Designing a nanobody against an Asp23/Gls24 family protein

The starting design is a nanobody modelled against helices and an adjoining loop of an Asp23/Gls24 family envelope stress response protein from unclassified Lachnospiraceae. All structures and binding outcomes here are computed, and none comes from an experiment.

Target sequence: MDYEKNINCERHVKIANDVVGKIAAIAALEVEGVSAMGNNITTEIMGKVGMKNLMKNVKVEILSGKVNVELAITVDYGMNIPGLSQNVQTRVKQAIENMTSLEVGDVNVRIAGINLVKED

Starting nanobody: QVQLQESGGGLVQPGGSLRLSCAASGRISSSYTSSWFRQAPGKEREFVAVAFSRTGYTFYADSVQGRFTVSRDDAKNTVYLQMNSLKPEDTAVYYCAITELRPGYGIYDYWGQGTQVTVSS

Modelled complex:
Amino acid sequence: MDYEKNINCERHVKIANDVVGKIAAIAALEVEGVSAMGNNITTEIMGKVGMKNLMKNVKVEILSGKVNVELAITVDYGMNIPGLSQNVQTRVKQAIENMTSLEVGDVNVRIAGINLVKED
Amino acid sequence: QVQLQESGGGLVQPGGSLRLSCAASGRISSSYTSSWFRQAPGKEREFVAVAFSRTGYTFYADSVQGRFTVSRDDAKNTVYLQMNSLKPEDTAVYYCAITELRPGYGIYDYWGQGTQVTVSS
Repeated sequence: MDYEKNINCERHVKIANDVVGKIAAIAALEVEGVSAMGNNITTEIMGKVGMKNLMKNVKVEILSGKVNVELAITVDYGMNIPGLSQNVQTRVKQAIENMTSLEVGDVNVRIAGINLVKED
Repeated sequence: QVQLQESGGGLVQPGGSLRLSCAASGRISSSYTSSWFRQAPGKEREFVAVAFSRTGYTFYADSVQGRFTVSRDDAKNTVYLQMNSLKPEDTAVYYCAITELRPGYGIYDYWGQGTQVTVSS
């Protein structure tokens, strides 16, 4: 294969990882019971500010042709954490595969905090 | 159950515009994602656009970025795809999809039956 084709493939993959990370963060925040990315609720969900902060809590890695994602989230008080985590995993996988045509391997969800003030 | 009906497709000249509508009937939770996909003859269905309800973020396929805009009208329970600067390669059946996240019940996908868009001189 041509040397320049390999360079172009690597650049394309890097761009896809950035898009995949954004999709993952936003999809996780769409799941009821997820208050924030990370262990801190300072990021407004409705604001455009804070995408960089959301991305700090998402890791994307391509291994063996599959996308693997790690997410750190804060959840609402009183949530069924195993069930919520499964919903996050399912939603993130579905969103990435539908929007990027990439195959998702693992979606690992870490509970970084619990939001004790949940009324909205 | 939610039922989706697309409308607004048709024949249009290159460079023209169309607005697709996707009317949802039935009850939708406040937390849902609206998406558009398309399928040309002999090809796999491909992603076009998505709008997330909680964050307000939108994403578009590279092939339509800057030409298509997704929006929604909650009062009419309707999702729109504004398609500008249409090209022959945009010819496809366009599908509306809604992903509803229900607490305790998981994630549900609803699909419309599709509307044909043909871009030809």

Residues are numbered sequentially along each chain, not by an antibody scheme. The binder's CDR2 lies over target I26, L29 and E30, its CDR3 meets T90, R91 and Q94, and its framework rests against N98 and M99. Each mutant is made from, and compared with, the best design so far, called the incumbent.

Mutant 1. Problem: Binder L101, in CDR3, rests against target V31. What does L to I at position 101 do? Solution: Predicted binding is about the same. Isoleucine keeps V31 and adds R91, but the two similar hydrophobic side chains seem to serve equally well. The starting design remains the incumbent.

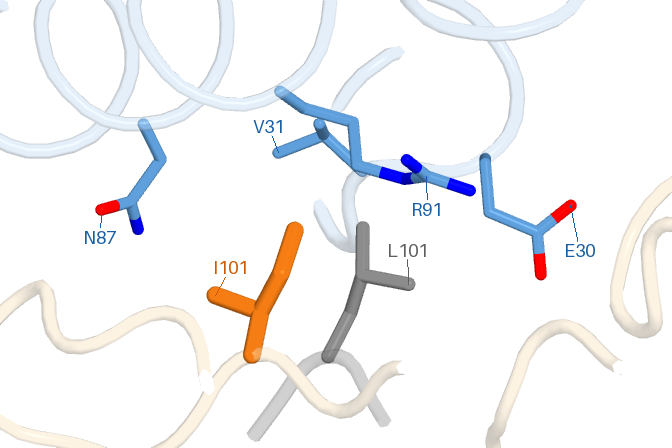
L to I at binder position 101 near target V31 and R91, with the old side chain gray, the new one orange and target residues blue. Here and below, any dashes link polar atoms that lie close in one sampled model; a bond that most other predictions lack is treated as absent in the text.

Mutant 2. Problem: Binder R54, in CDR2, hydrogen-bonds to the backbone of target L29, lies against E30 and bonds to it through its own backbone. How does R to I at position 54 fare? Solution: The edit is expected to hurt and is dropped. No reliable pose emerges, but isoleucine plausibly lacks the reach and positive charge that suit this acidic spot.

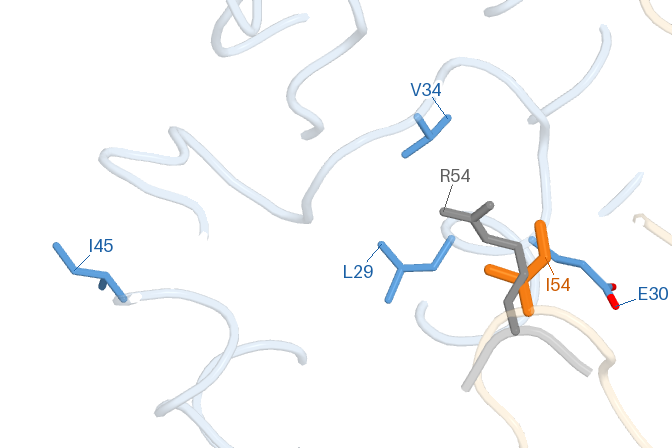
R to I at binder position 54, with target L29 and E30.

Mutant 3. Problem: With the same contacts to target L29 and E30 at stake, what about R to Q at binder position 54? Solution: The calculation strongly disfavors it and cannot place the binder with confidence. A neutral hydrogen-bonding side chain is apparently no substitute, so arginine stays.

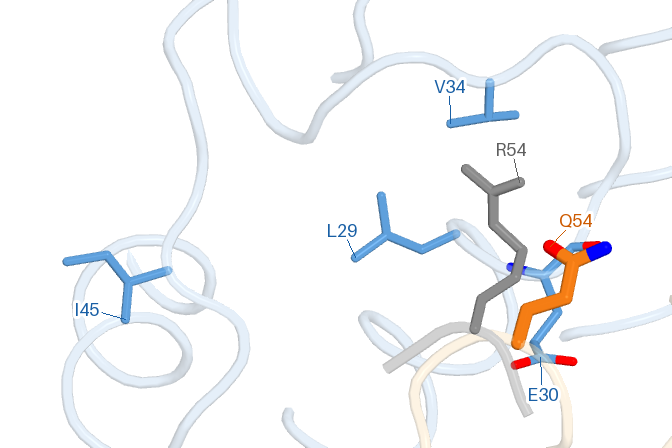
R to Q at binder position 54, with target L29 and E30.

Mutant 4. Problem: Binder F52 sits against target I26, E30 and M99. What follows from F to R at position 52? Solution: This is predicted to impair binding severely, and F52 is retained. The pose is uncertain, but the edit probably trades a well-fitting ring for a charge among hydrophobic side chains.

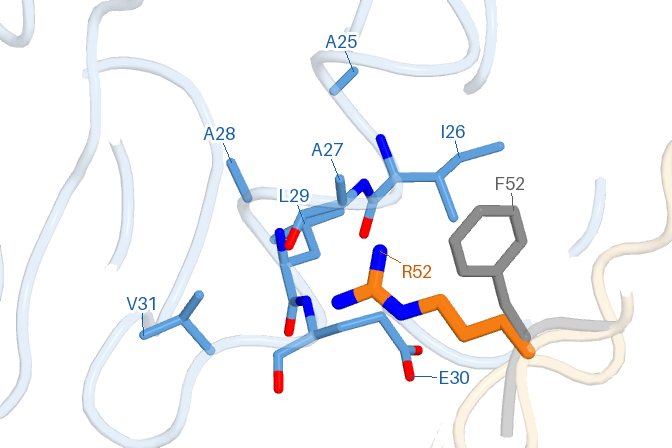
F to R at binder position 52, laid onto the incumbent's pose, with target I26, A27 and E30.

Mutant 5. Problem: Binder S53 hydrogen-bonds to target E30 through both side chain and backbone, while binder I107 touches T90 and R91. What happens with S to H at position 53 plus I to L at position 107? Solution: The modelled interaction gets stronger, making this mutant the incumbent. H53 keeps only the backbone bond, L107 contacts T90 and Q94, and binder D109 loses its bond to Q94. Leucine may fit the helix better, but neither edit can be credited alone.

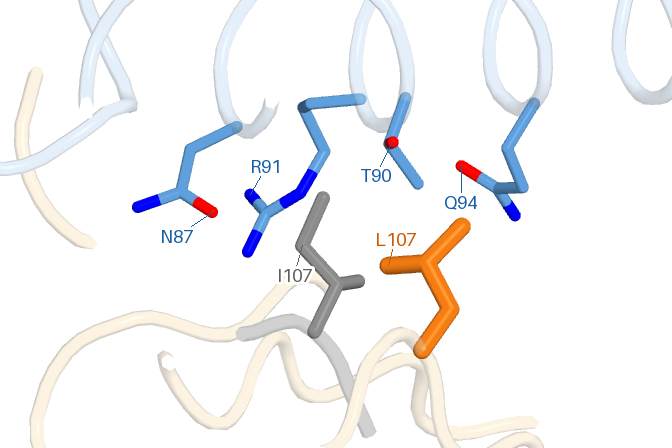
I to L at binder position 107, with target T90, R91 and Q94.

Mutant 6. Problem: Binder T55 touches target L29 and bonds to E30 through backbone and side chain. What is the effect of T to Q at position 55? Solution: The modelled interaction gets much weaker, with no dependable pose. Glutamine may be too long for this site, and it is not kept.

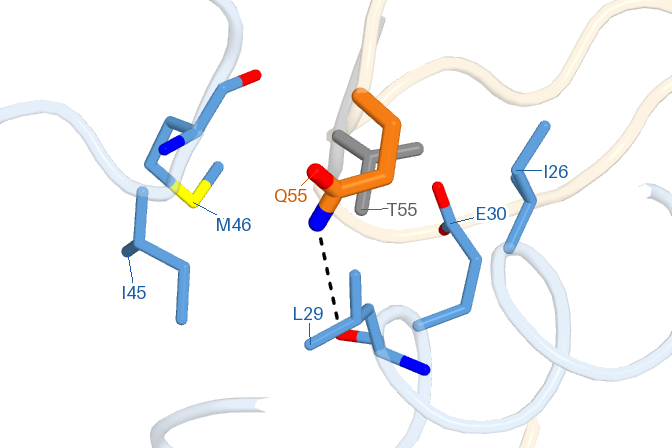
T to Q at binder position 55, with target I26, L29 and E30.

Mutant 7. Problem: Binder R54 now lies against target E30 and E32, with its backbone bonded to E30. How does R to Y at position 54 compare? Solution: The calculation disfavors it, so the incumbent stands. Tyrosine preserves the E30 contacts but loses E32. Like isoleucine and glutamine it is uncharged, suggesting that these glutamates prefer a positive partner.

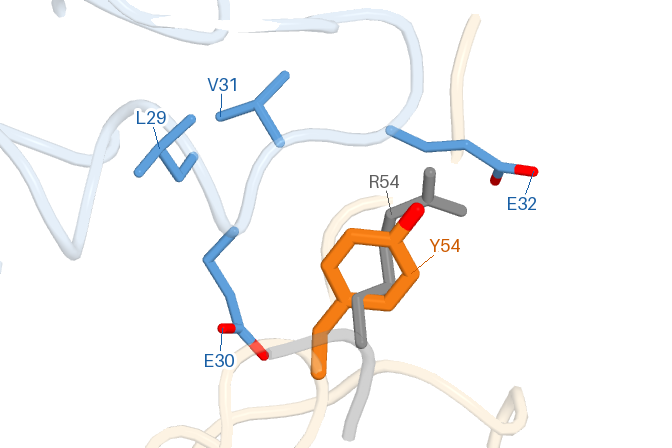
R to Y at binder position 54, with target E30 and E32.

Mutant 8. Problem: Binder Y32, in CDR1, grazes target E30, and binder F59 covers K22, I23 and I26. What comes of Y to F at position 32 with F to H at position 59? Solution: The pair is predicted to impair binding and is discarded. F32 brushes E30 and R91, H59 only skims V19 and I23, and binder L101 gains contact with R91. Lost hydrophobic packing at 59 is a plausible cause, though either edit could contribute.

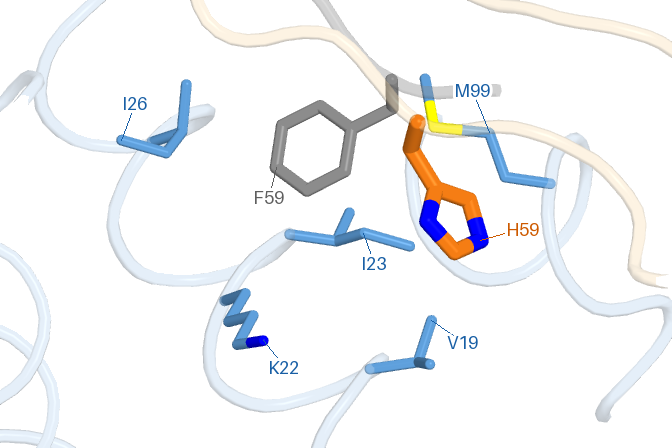
F to H at binder position 59, with target V19, K22, I23 and I26.

Mutant 9. Problem: Binder T99, in CDR3, touches and hydrogen-bonds to target Q94. What does T to S at position 99 do? Solution: It is expected to help and joins the incumbent. Serine still bonds to Q94 and adds backbone and side-chain bonds to R91. Removing a methyl group may let the hydroxyl and backbone settle better against the helix.

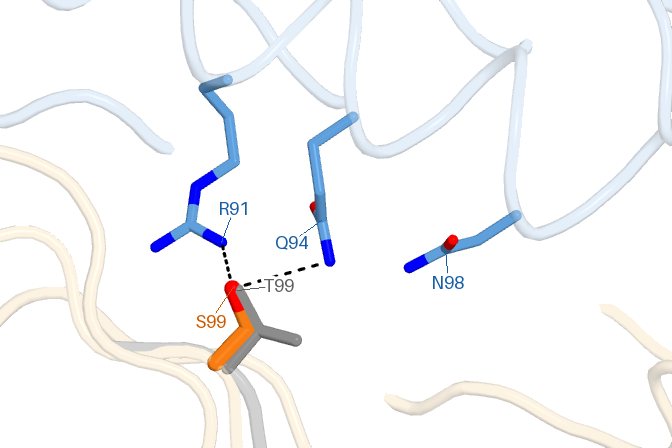
T to S at binder position 99, with target R91 and Q94.

Mutant 10. Problem: Binder Y57 leans on target I26 and M51. How does Y to R at position 57 turn out? Solution: Predicted binding is far weaker, and tyrosine stays. Arginine makes only glancing contact with target E44, G47 and L54. The pose shifts, costing binder T55 its side-chain bond to E30, F59 its contact with M99 and S99 its side-chain bond to R91. The ring probably helps seat the binder.

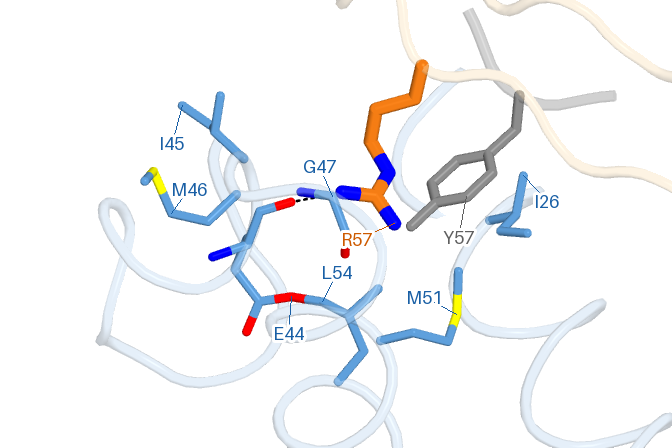
Y to R at binder position 57, with target I26, E44, G47, M51 and L54.

Mutant 11. Problem: Binder Y32 lightly touches target E30 and R91. What does Y to F at position 32 do by itself? Solution: The edit is expected to hurt and is left behind. Phenylalanine makes the same faint contacts, yet binder S99 loses its bonds to R91. The tyrosine hydroxyl may support that arrangement indirectly.

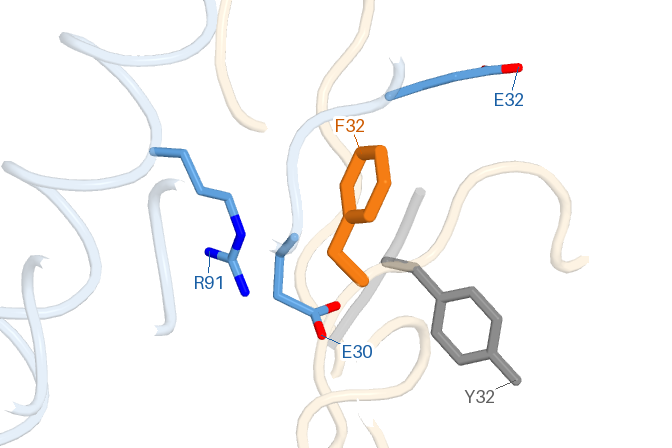
Y to F at binder position 32, with target E30 and R91.

Mutant 12. Problem: Binder L101 now rests on target N87 and R91. What does L to I at position 101 do in this setting? Solution: The calculation shows no clear preference, so leucine remains. Isoleucine touches the same residues, and a bond gained between binder S31 and the target E30 backbone brings no evident benefit.

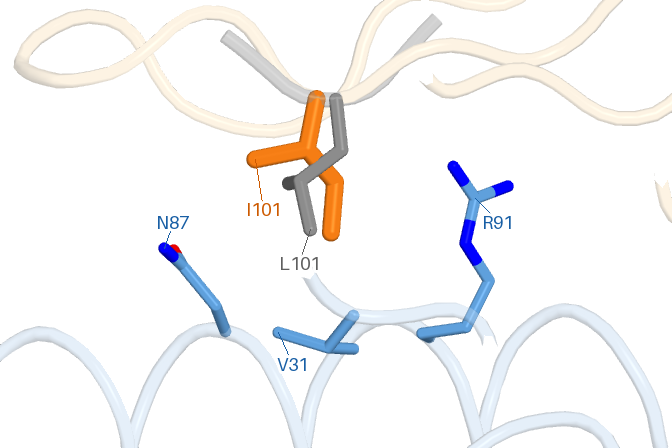
L to I at binder position 101, with target N87 and R91.

Mutant 13. Problem: Binder Y32 sits at the edge of target E30 and R91. What results from Y to R at position 32? Solution: The modelled interaction gets much weaker, and Y32 is kept. Arginine lies against E30 and bonds to its backbone, while binder L101 gains target E32 and L107 gains R91. However, binder H53 and S99 lose their backbone bonds to E30 and R91, and T55 leaves L29. Again, tyrosine seems to support contacts made by other residues.

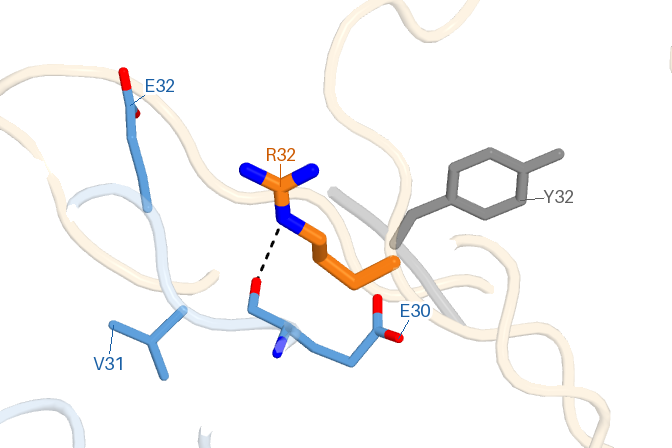
Y to R at binder position 32, with the incumbent laid onto the mutant's pose, near target E30, V31 and E32.

Mutant 14. Problem: Binder T55 contacts target L29 and bonds to E30 through backbone and hydroxyl. What about T to V at position 55? Solution: This is predicted to improve binding, giving a new incumbent. Valine gives up the hydroxyl bond, keeps the backbone bond and nestles against I26, L29, E30 and I45. Taken with the glutamine result, this suggests a compact, largely hydrophobic site.

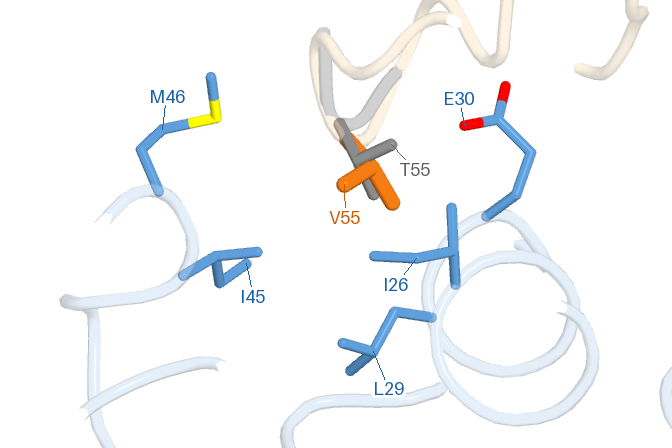
T to V at binder position 55, with target I26, L29, E30 and I45.

Mutant 15. Problem: Binder D109 just reaches target Q94. How does D to E at position 109 fare? Solution: The modelled interaction is essentially unchanged, and aspartate stays. The longer glutamate bonds to Q94 and N98, but binder S99 loses its bond to Q94, so gain and loss may cancel.

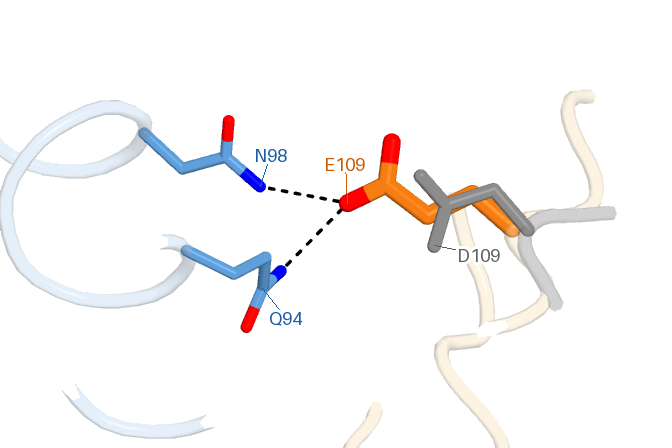
D to E at binder position 109, with target Q94 and N98.

Mutant 16. Problem: Binder Y57 hydrogen-bonds to target K22 and lies against K22, I26 and M51, whereas binder Y105 has no lasting target contact. What follows from Y to L at position 57 with Y to G at position 105? Solution: The calculation strongly disfavors the pair, and neither edit is kept. L57 touches I26 and M46 but loses K22 and M51, and G105 also stays clear of the target. Losing the ring at 57 may be responsible, but glycine could also loosen CDR3.

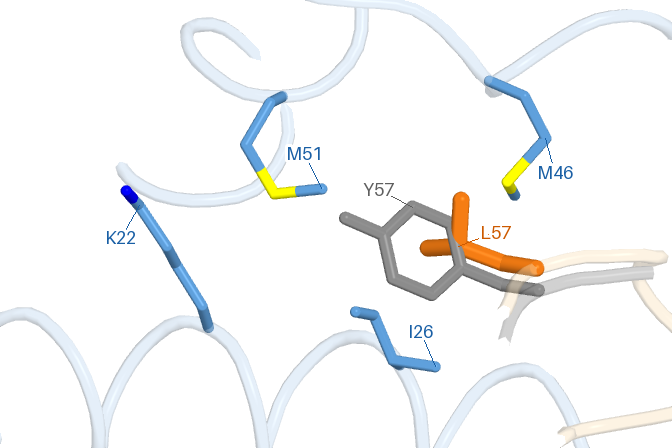
Y to L at binder position 57, with target K22, I26, M46 and M51.

The best design overall is mutant 14, which carries S to H at position 53, T to V at position 55, T to S at position 99 and I to L at position 107. It has a confidently modelled interface and is predicted to bind far better than the start.

Final nanobody: QVQLQESGGGLVQPGGSLRLSCAASGRISSSYTSSWFRQAPGKEREFVAVAFHRVGYTFYADSVQGRFTVSRDDAKNTVYLQMNSLKPEDTAVYYCAISELRPGYGLYDYWGQGTQVTVSS

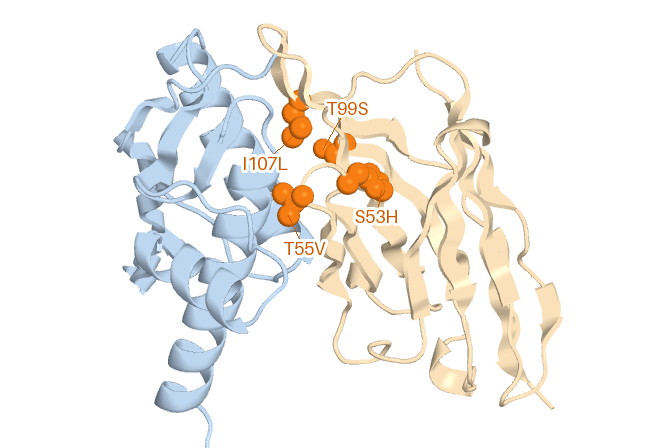
The final complex, with the target pale blue, the binder pale orange and side chains that differ from the start as orange spheres.

Against this target, the predictions favor aromatic rings at binder positions 52, 57 and 59 around target I26, with compact, hydrophobic valine at 55 reaching L29 and I45. Binder backbone at 53 to 55 bonds to target E30, and positively charged R54 suits E30 and E32. On the other helix, the calculation prefers a small hydroxyl side chain at 99 for R91 and Q94, while binder F37, F47 and V50 cover N98 and M99. H53 and L107 are favored as a pair, and 101 accepts leucine or isoleucine. Binder Y32 is worth keeping despite its faint contact. The edits to avoid are arginine at 32, 52 or 57, phenylalanine at 32, glutamine at 55 and the neutral replacements tried for R54.